# Side chains at the interface: a minibinder for holo-ACP synthase

The target is bacterial holo-[acyl-carrier-protein] synthase, which attaches the phosphopantetheine arm to acyl carrier protein. Its binding site combines an exposed strand edge with neighboring hydrophobic surfaces on helices and strands.

Target sequence: MAELPVLPEFPAWIGTHLNSPASQLKVGMDLVQISRIQASLTKFGDRFTQRIFTEHELAYAVSSPVLRAERLAARFAAKEATMKALGLTDKGVAWRDMEVFRMPDGRCELRLHGVAAAHAQDCGVAQTALTLSHDGDYAAAIVAAVVSMPLAEKATASI

Starting design, an 88-residue minibinder: QFNDEFVEAIYSDEEERKKGEEAARRLILSFRKVIEESPRVASYEIEGDSVRIIGKNGIEIDISISILEFNEDLVRLFRKALEFLLRR

Folding the sequences together gives this model.
Amino acid sequence: MAELPVLPEFPAWIGTHLNSPASQLKVGMDLVQISRIQASLTKFGDRFTQRIFTEHELAYAVSSPVLRAERLAARFAAKEATMKALGLTDKGVAWRDMEVFRMPDGRCELRLHGVAAAHAQDCGVAQTALTLSHDGDYAAAIVAAVVSMPLAEKATASI
Amino acid sequence: QFNDEFVEAIYSDEEERKKGEEAARRLILSFRKVIEESPRVASYEIEGDSVRIIGKNGIEIDISISILEFNEDLVRLFRKALEFLLRR
Repeated sequence: MAELPVLPEFPAWIGTHLNSPASQLKVGMDLVQISRIQASLTKFGDRFTQRIFTEHELAYAVSSPVLRAERLAARFAAKEATMKALGLTDKGVAWRDMEVFRMPDGRCELRLHGVAAAHAQDCGVAQTALTLSHDGDYAAAIVAAVVSMPLAEKATASI
Repeated sequence: QFNDEFVEAIYSDEEERKKGEEAARRLILSFRKVIEESPRVASYEIEGDSVRIIGKNGIEIDISISILEFNEDLVRLFRKALEFLLRR
């Protein structure tokens, strides 16, 4: 019953890009309890939400009071998954630098800003993909990034 | 400083953080069985909360996992993700 409803919906192009031996696929995954996000909302209010989430993310979350905590939990999980996928821990990245951008058709994309964007560029991140889900008291996120190998390592993998 | 106080509230305290690290380690060990059952994996290496997988087509996949609590449904999610990523 309490199955995570997340299906791998990564675009087919991920497989095509992975046909190059110079590319790597990095994956971060995170699972967050929605009730813990609700507790932080209760305890800290705007200090919590304004520190962690962008105005775009907050606007979507608060547009449904019933779903607010679950939407914020999914965005928080996405940021954690991003940090793991891109190795951003201890890089001075702000939480708001890792934005879940909801497209008009309802799909979500990862958008990087500030220090996170600079680090991703330096590491050779070519493309990212994001999927979100929730079930029960849990929200989950998976972030995939296609990364070009560093130049020194590329010399050995450029066949 | 404010970010540190806030992060602690989400993850509770250091003891719960240690439990989360143990849960991630347990989850990755569960992933080993999934990886070994995959006919498309050539080799893999597990290091802490990370796993590096080399597909038979030569594609390299690095997976890093962060979780607060172990959940068996994540093993099913990982199986579906691995099948999708290595299908080519």

The binder's strand 3 pairs with target L25, V27 and M29. Its helix 1 rests against target F44, F48, F76 and W95, and its helix 3 against target L4, P8, F10, V27 and L31. All structures and binding effects here, however plausible, are computed rather than measured.

Each design mutates the current lead, initially the starting sequence.

## 1. E5Q and S66D

Binder E5, in helix 1, has no lasting target contact, while S66, in strand 3, grazes target D30 and L31. Is the E5Q/S66D design predicted to bind better than, worse than or the same as the current lead?

About the same, so neither mutation is kept. Q5 stays free, while D66 makes backbone hydrogen bonds with target L31 and Q33 and a salt bridge with target R36. The contacts do not explain why these additions bring no gain.

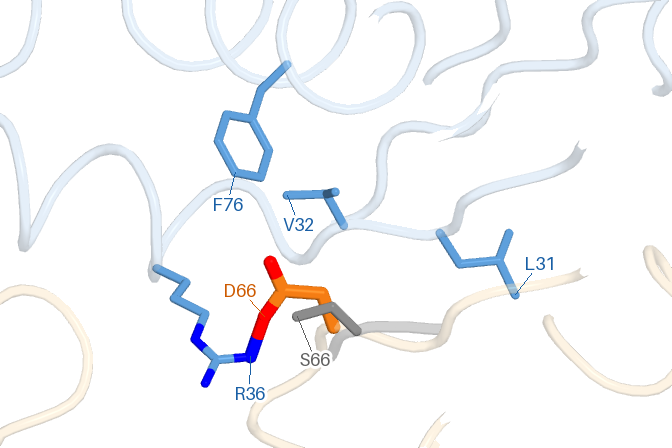
S66D near target L31, V32, R36 and F76, with the old side chain overlaid in gray, the new one orange and target residues blue. Dashes in these pictures mark polar contacts in a single prediction; some don't hold up in repeat predictions, and the text doesn't count them.

## 2. Q1H and D73P

Binder Q1, at the N-terminus, has no settled partner, and D73, in helix 3, lies against target L4. Is the Q1H/D73P design a stronger or weaker predicted binder than the current lead?

Stronger, and it becomes the lead. H1 brushes target E80 and T89, P73 rests on target D135, and binder D49 gains a salt bridge with target K84. Removing a negative charge near target D135 may help, though neither mutation is tested alone.

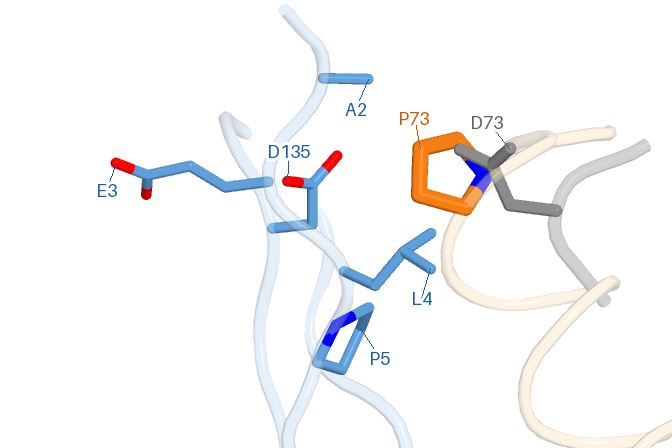
D73P with target E3, L4, P5 and D135.

## 3. Y11R and E69W

Binder Y11, in helix 1, hydrogen-bonds to target E80. Loop residue E69 leans on target Y138 and hydrogen-bonds to it. How is the Y11R/E69W design expected to fare against the current lead?

It fares far worse and is dropped. R11 forms a salt bridge with target E80, and W69 preserves the interactions with target Y138, but packing against target F44, H134 and L31 is lost elsewhere. Either mutation may unsettle the wider fit.

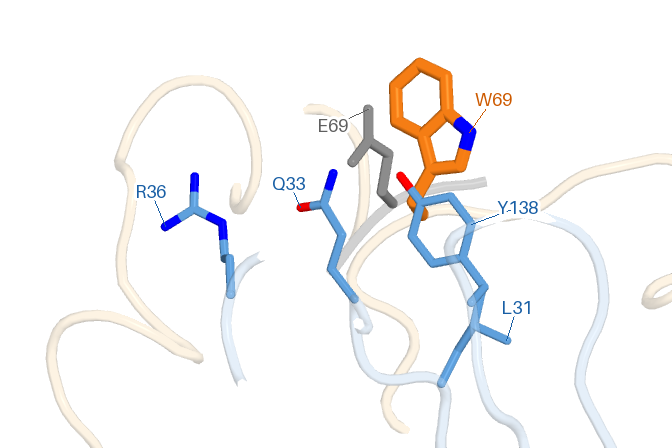
E69W with target L31, Q33, R36 and Y138.

## 4. I59A

Binder I59, in strand 3, touches target L18 and S20. How does I59A change predicted affinity?

It probably raises it, and the mutation is carried forward. A59 still reaches target L18, while binder R40 and E60 gain hydrogen bonds to target N19 and H17, respectively, and binder N57 meets target P21. A smaller side chain plausibly lets the surrounding surfaces draw closer.

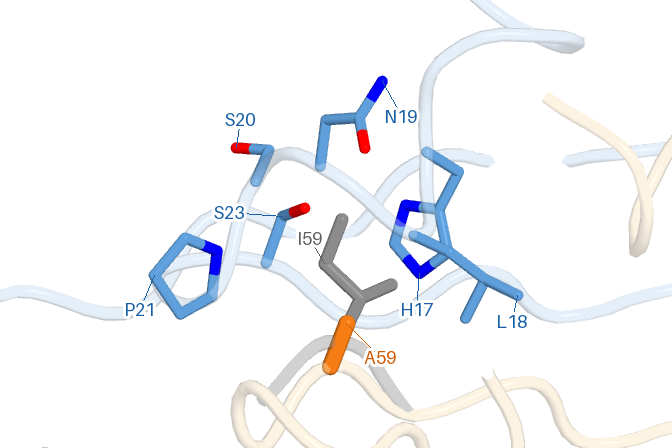
I59A beside target H17, L18, N19, S20 and P21.

## 5. K80I

Binder K80, in helix 3, makes no persistent target contact. Is the K80I design predicted to retain less affinity than the current lead?

Yes, far less, so lysine stays. I80 touches target L7 and binder F2 picks up target V93, gains that leave the drop unexplained. Lysine may simply suit an exposed helical position better than the hydrophobic, beta-branched isoleucine.

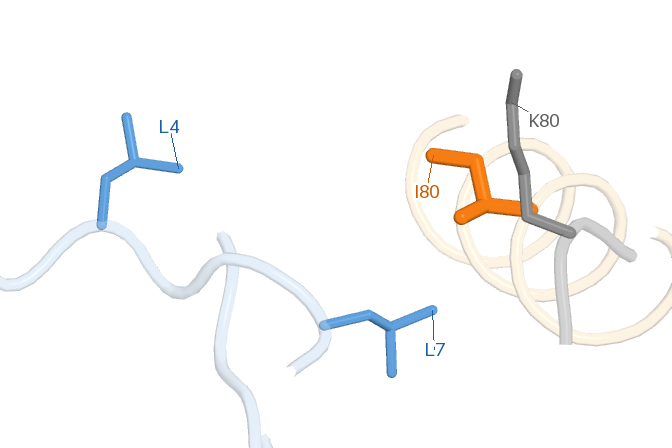
K80I with target L4 and L7.

## 6. I61D

Binder I61, in strand 3, nestles among target H17, L18 and L25. Is the I61D design better, worse or the same as the current lead in modelled binding?

Far worse, and it is discarded. D61 hydrogen-bonds to target H17 and the backbone of target L25, but binder E60 loses its backbone bonds to those same residues. Burying a charge in this largely hydrophobic spot is probably costly, and it appears to disturb the strand pairing.

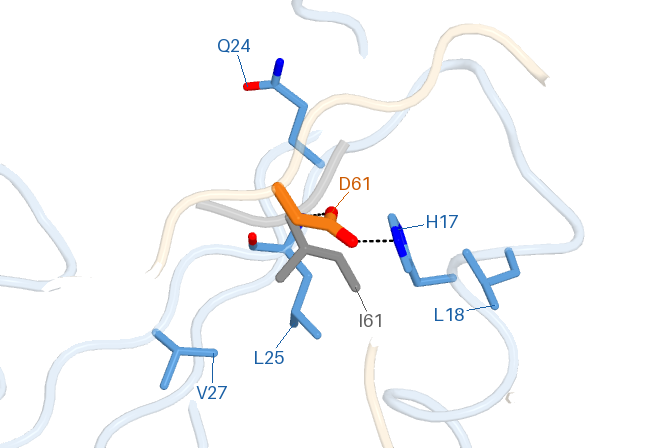
I61D among target H17, L18, L25 and V27.

## 7. I63W and F78W

Binder I63, in strand 3, contacts target V27 and M29, and F78, in helix 3, contacts target M29, A140 and I142. Is the I63W/F78W design expected to bind more strongly or more weakly than the current lead?

Much more weakly, so the lead stands. W63 keeps only target V27 and W78 only target M29, and binder N71 loses its hydrogen bond to target D135. The tryptophans may be too bulky for this shared surface, although their effects cannot be separated.

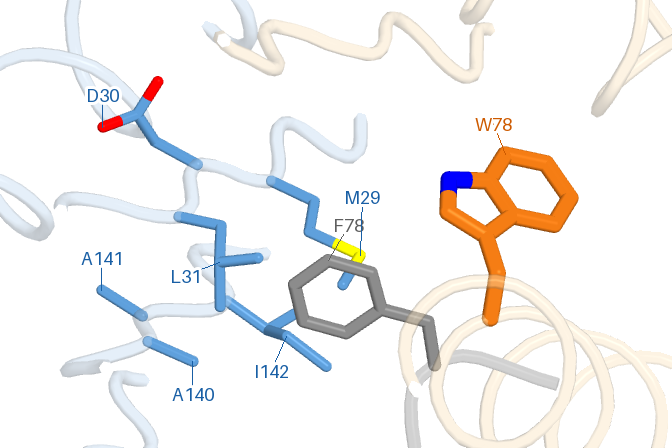
F78W with target M29, L31, A140 and I142.

## 8. L74A

Binder L74, in helix 3, sits against target L31, S133, H134, D135, Y138 and A140. How does the L74A design fare in the predictions, compared with the current lead?

It fares far better and takes the lead. A74 only skims target L31, and some nearby contacts disappear. However, binder P73 now meets target Y138, binder S66 meets target D30, and binder S12 hydrogen-bonds to target R36. Leucine may have been propping the partners apart: a residue with many neighbors can also be crowded.

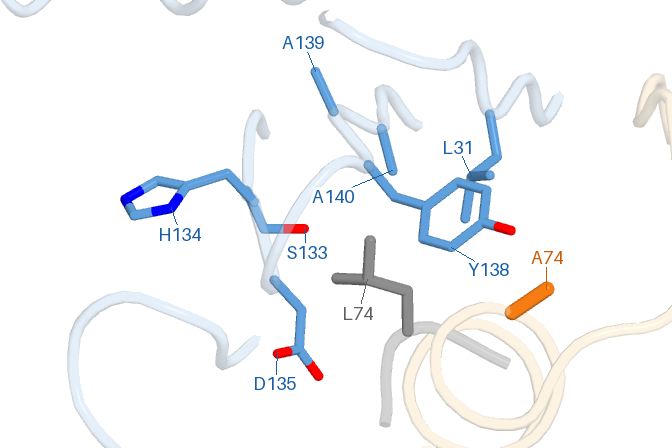
L74A facing target L31, S133, D135, Y138 and A140.

## 9. F2L

Binder F2, in the N-terminal loop, lightly touches target T89. What does F2L do to computed affinity?

It probably leaves it unchanged, and phenylalanine stays. L2 settles against target M83, T89, V93 and W95 without a matching benefit. This patch seems to accept either hydrophobic side chain.

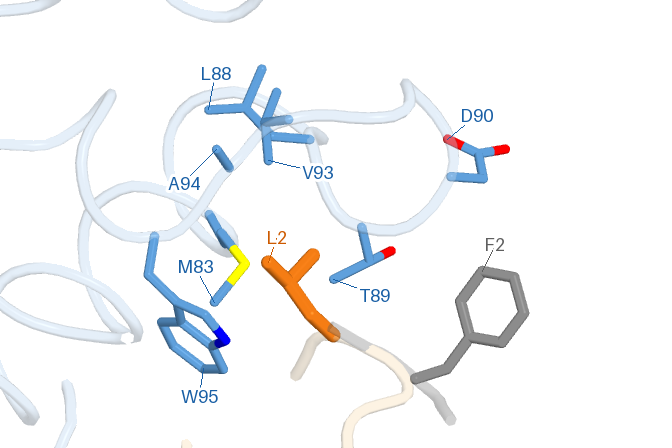
F2L with target M83, T89, V93 and W95.

## 10. E69K

Binder loop residue E69 hydrogen-bonds to target Y138. Does the E69K design retain less predicted affinity than the current lead?

No, it retains about the same, and the lead is unchanged. K69 merely grazes target Y138, while packing elsewhere is both gained and lost. Tolerance of a charge reversal suggests that the glutamate's hydrogen bond is dispensable.

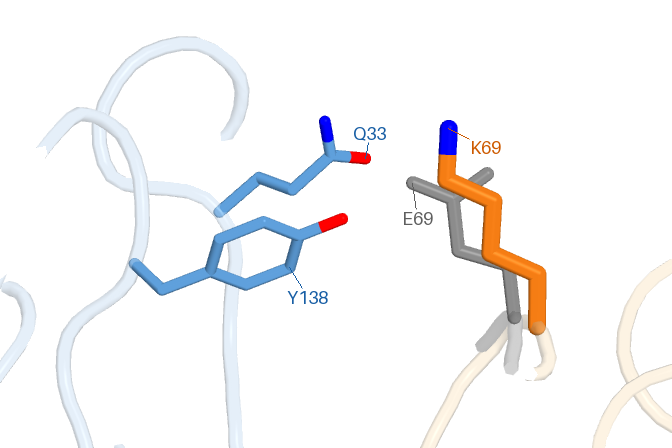
E69K near target Q33 and Y138.

## 11. R87I

Binder R87, in the C-terminal loop, makes glancing contact with target G15. Is predicted binding better, worse or the same with R87I?

The same, more or less, so it is not adopted. I87 finds no stable partner, and this position probably lies too far toward the rim to matter much.

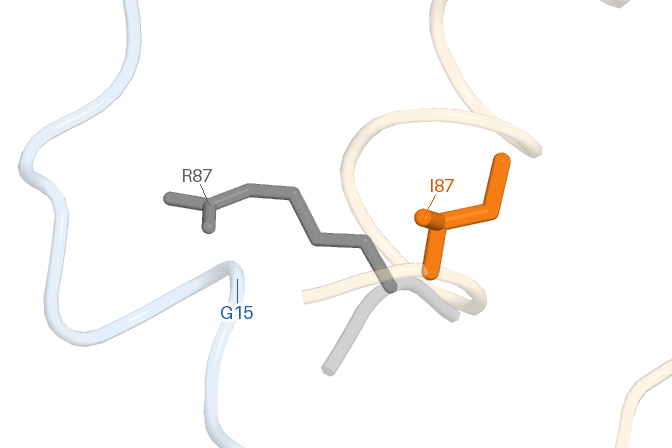
R87I near target G15.

## 12. S12G and L68V

Both binder residues lie in loops beside target R36: S12 hydrogen-bonds to it and L68 presses against it. Is the S12G/L68V design a stronger or weaker modelled binder than the current lead?

Stronger, and both mutations are kept. G12 scarcely reaches target R36, and V68 has no regular target contact. These losses do not explain the gain, though either smaller residue might ease crowding around the arginine.

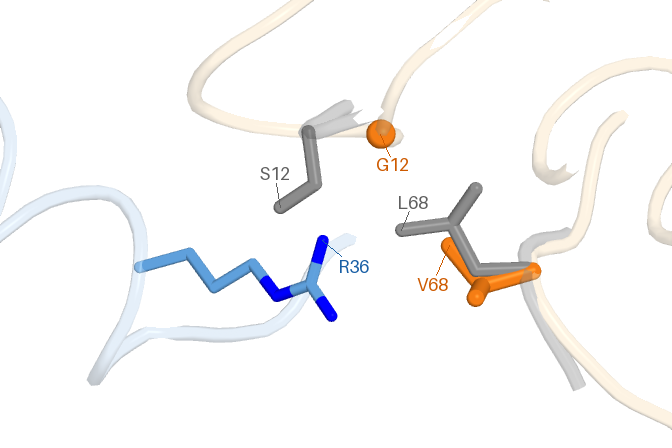
S12G and L68V around target R36.

## 13. I61L

Binder I61 still contacts target H17, L18 and L25 from strand 3. How is the I61L design predicted to fare beside the current lead?

About equally, so isoleucine remains. L61 holds only target L25, while binder R40 and D62 gain packing against target N19 and K26, respectively. Set beside I61D, this suggests that hydrophobic character matters more here than exact shape.

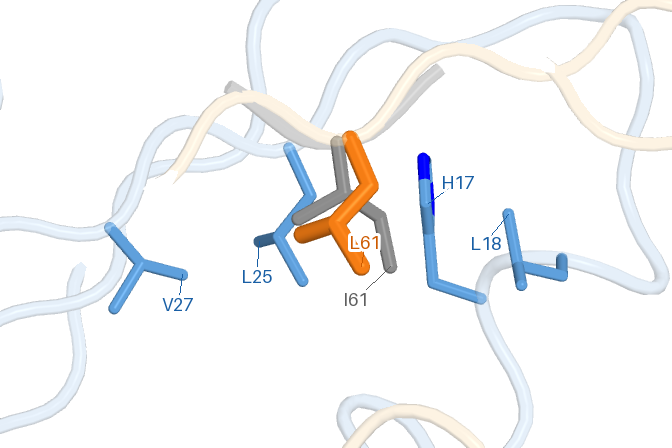
I61L among target H17, L18, L25 and V27.

## 14. D49S and N57D

In the binder's loops, D49 forms a salt bridge with target K84, and N57 hydrogen-bonds to the backbone of target L18. How do D49S and N57D change expected affinity?

They probably lower it sharply, and neither is kept. S49 loses the salt bridge, D57 only brushes target L18 and P21, and binder E60 and I61 lose contact with target H17. Aspartate lacks the amide with which asparagine can donate a hydrogen bond to a backbone carbonyl. That loss, the missing salt bridge or both could be responsible.

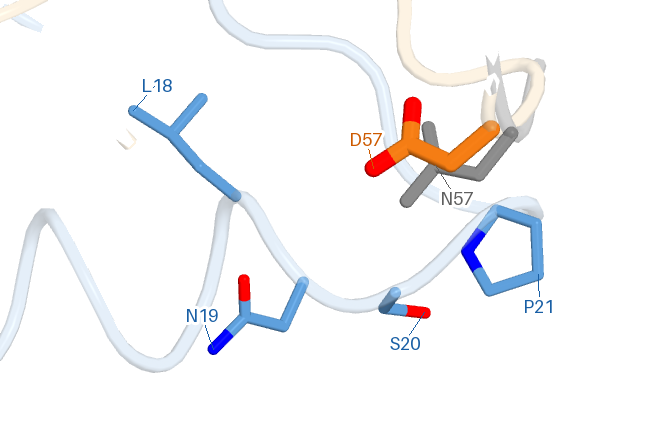
N57D beside target L18, N19, S20 and P21.

## 15. F6L and A59I

Binder F6, in helix 1, lies among target F44, R47, F48, R51 and I52, and A59, in strand 3, touches target L18. Is the F6L/A59I design expected to retain less affinity than the current lead?

Yes, it retains less and is set aside. L6 no longer reaches target R47 or R51, and binder E5 loses its salt bridge with target R47. I59 touches target L18 and S23. Leucine may underfill the aromatic patch, but A59I also reverses an earlier favorable mutation, so F6L cannot be singled out.

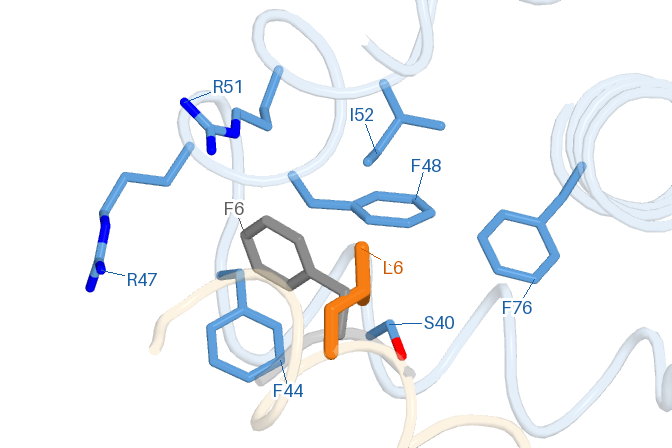
F6L with target F44, R47, F48, R51 and I52.

## The final lead

Design 12 is the best overall, with predicted binding far better than the start. It carries Q1H, S12G, I59A, L68V, D73P and L74A, and its interface is modelled with confidence.

Final sequence: HFNDEFVEAIYGDEEERKKGEEAARRLILSFRKVIEESPRVASYEIEGDSVRIIGKNGAEIDISISIVEFNEPAVRLFRKALEFLLRR

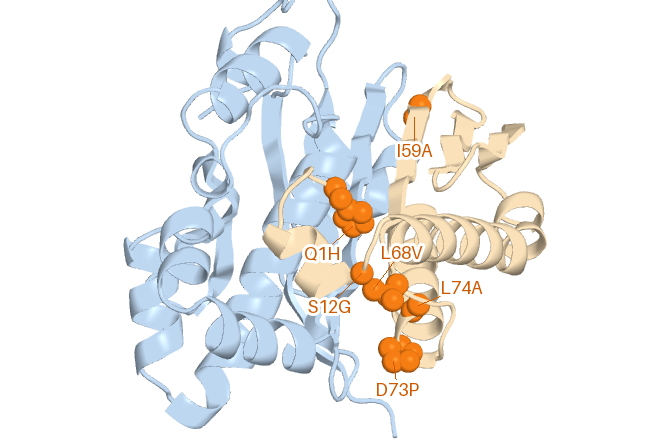
The final complex, with the target pale blue, the binder pale orange and side chains that differ from the start as orange spheres.

## What this target wants from a binder

The predictions favor a strand whose backbone, at binder positions 60, 62, 64 and 66, pairs with the target from S23 to L31. Hydrophobic side chains flank it: isoleucine or leucine at binder 61, and binder I63, L77 and F78 over target V27 and M29. In helix 1, binder F6, I10 and Y11 cover the patch around target F44, F48 and F76.

Alanine is favored at binder 59 and especially 74, the gains traceable to single mutations. Paired mutations give less direct support for binder H1 and P73, for smaller residues at binder 12 and 68, and for keeping an acid at binder 49 and an amide at 57. Binder positions 2, 69 and 87 allow some variation.

The predictions argue against a negative charge at binder 61, tryptophans together at 63 and 78, isoleucine at 80, and Y11R combined with E69W. They appear to reward a close overall fit more than extra contacts from any one side chain.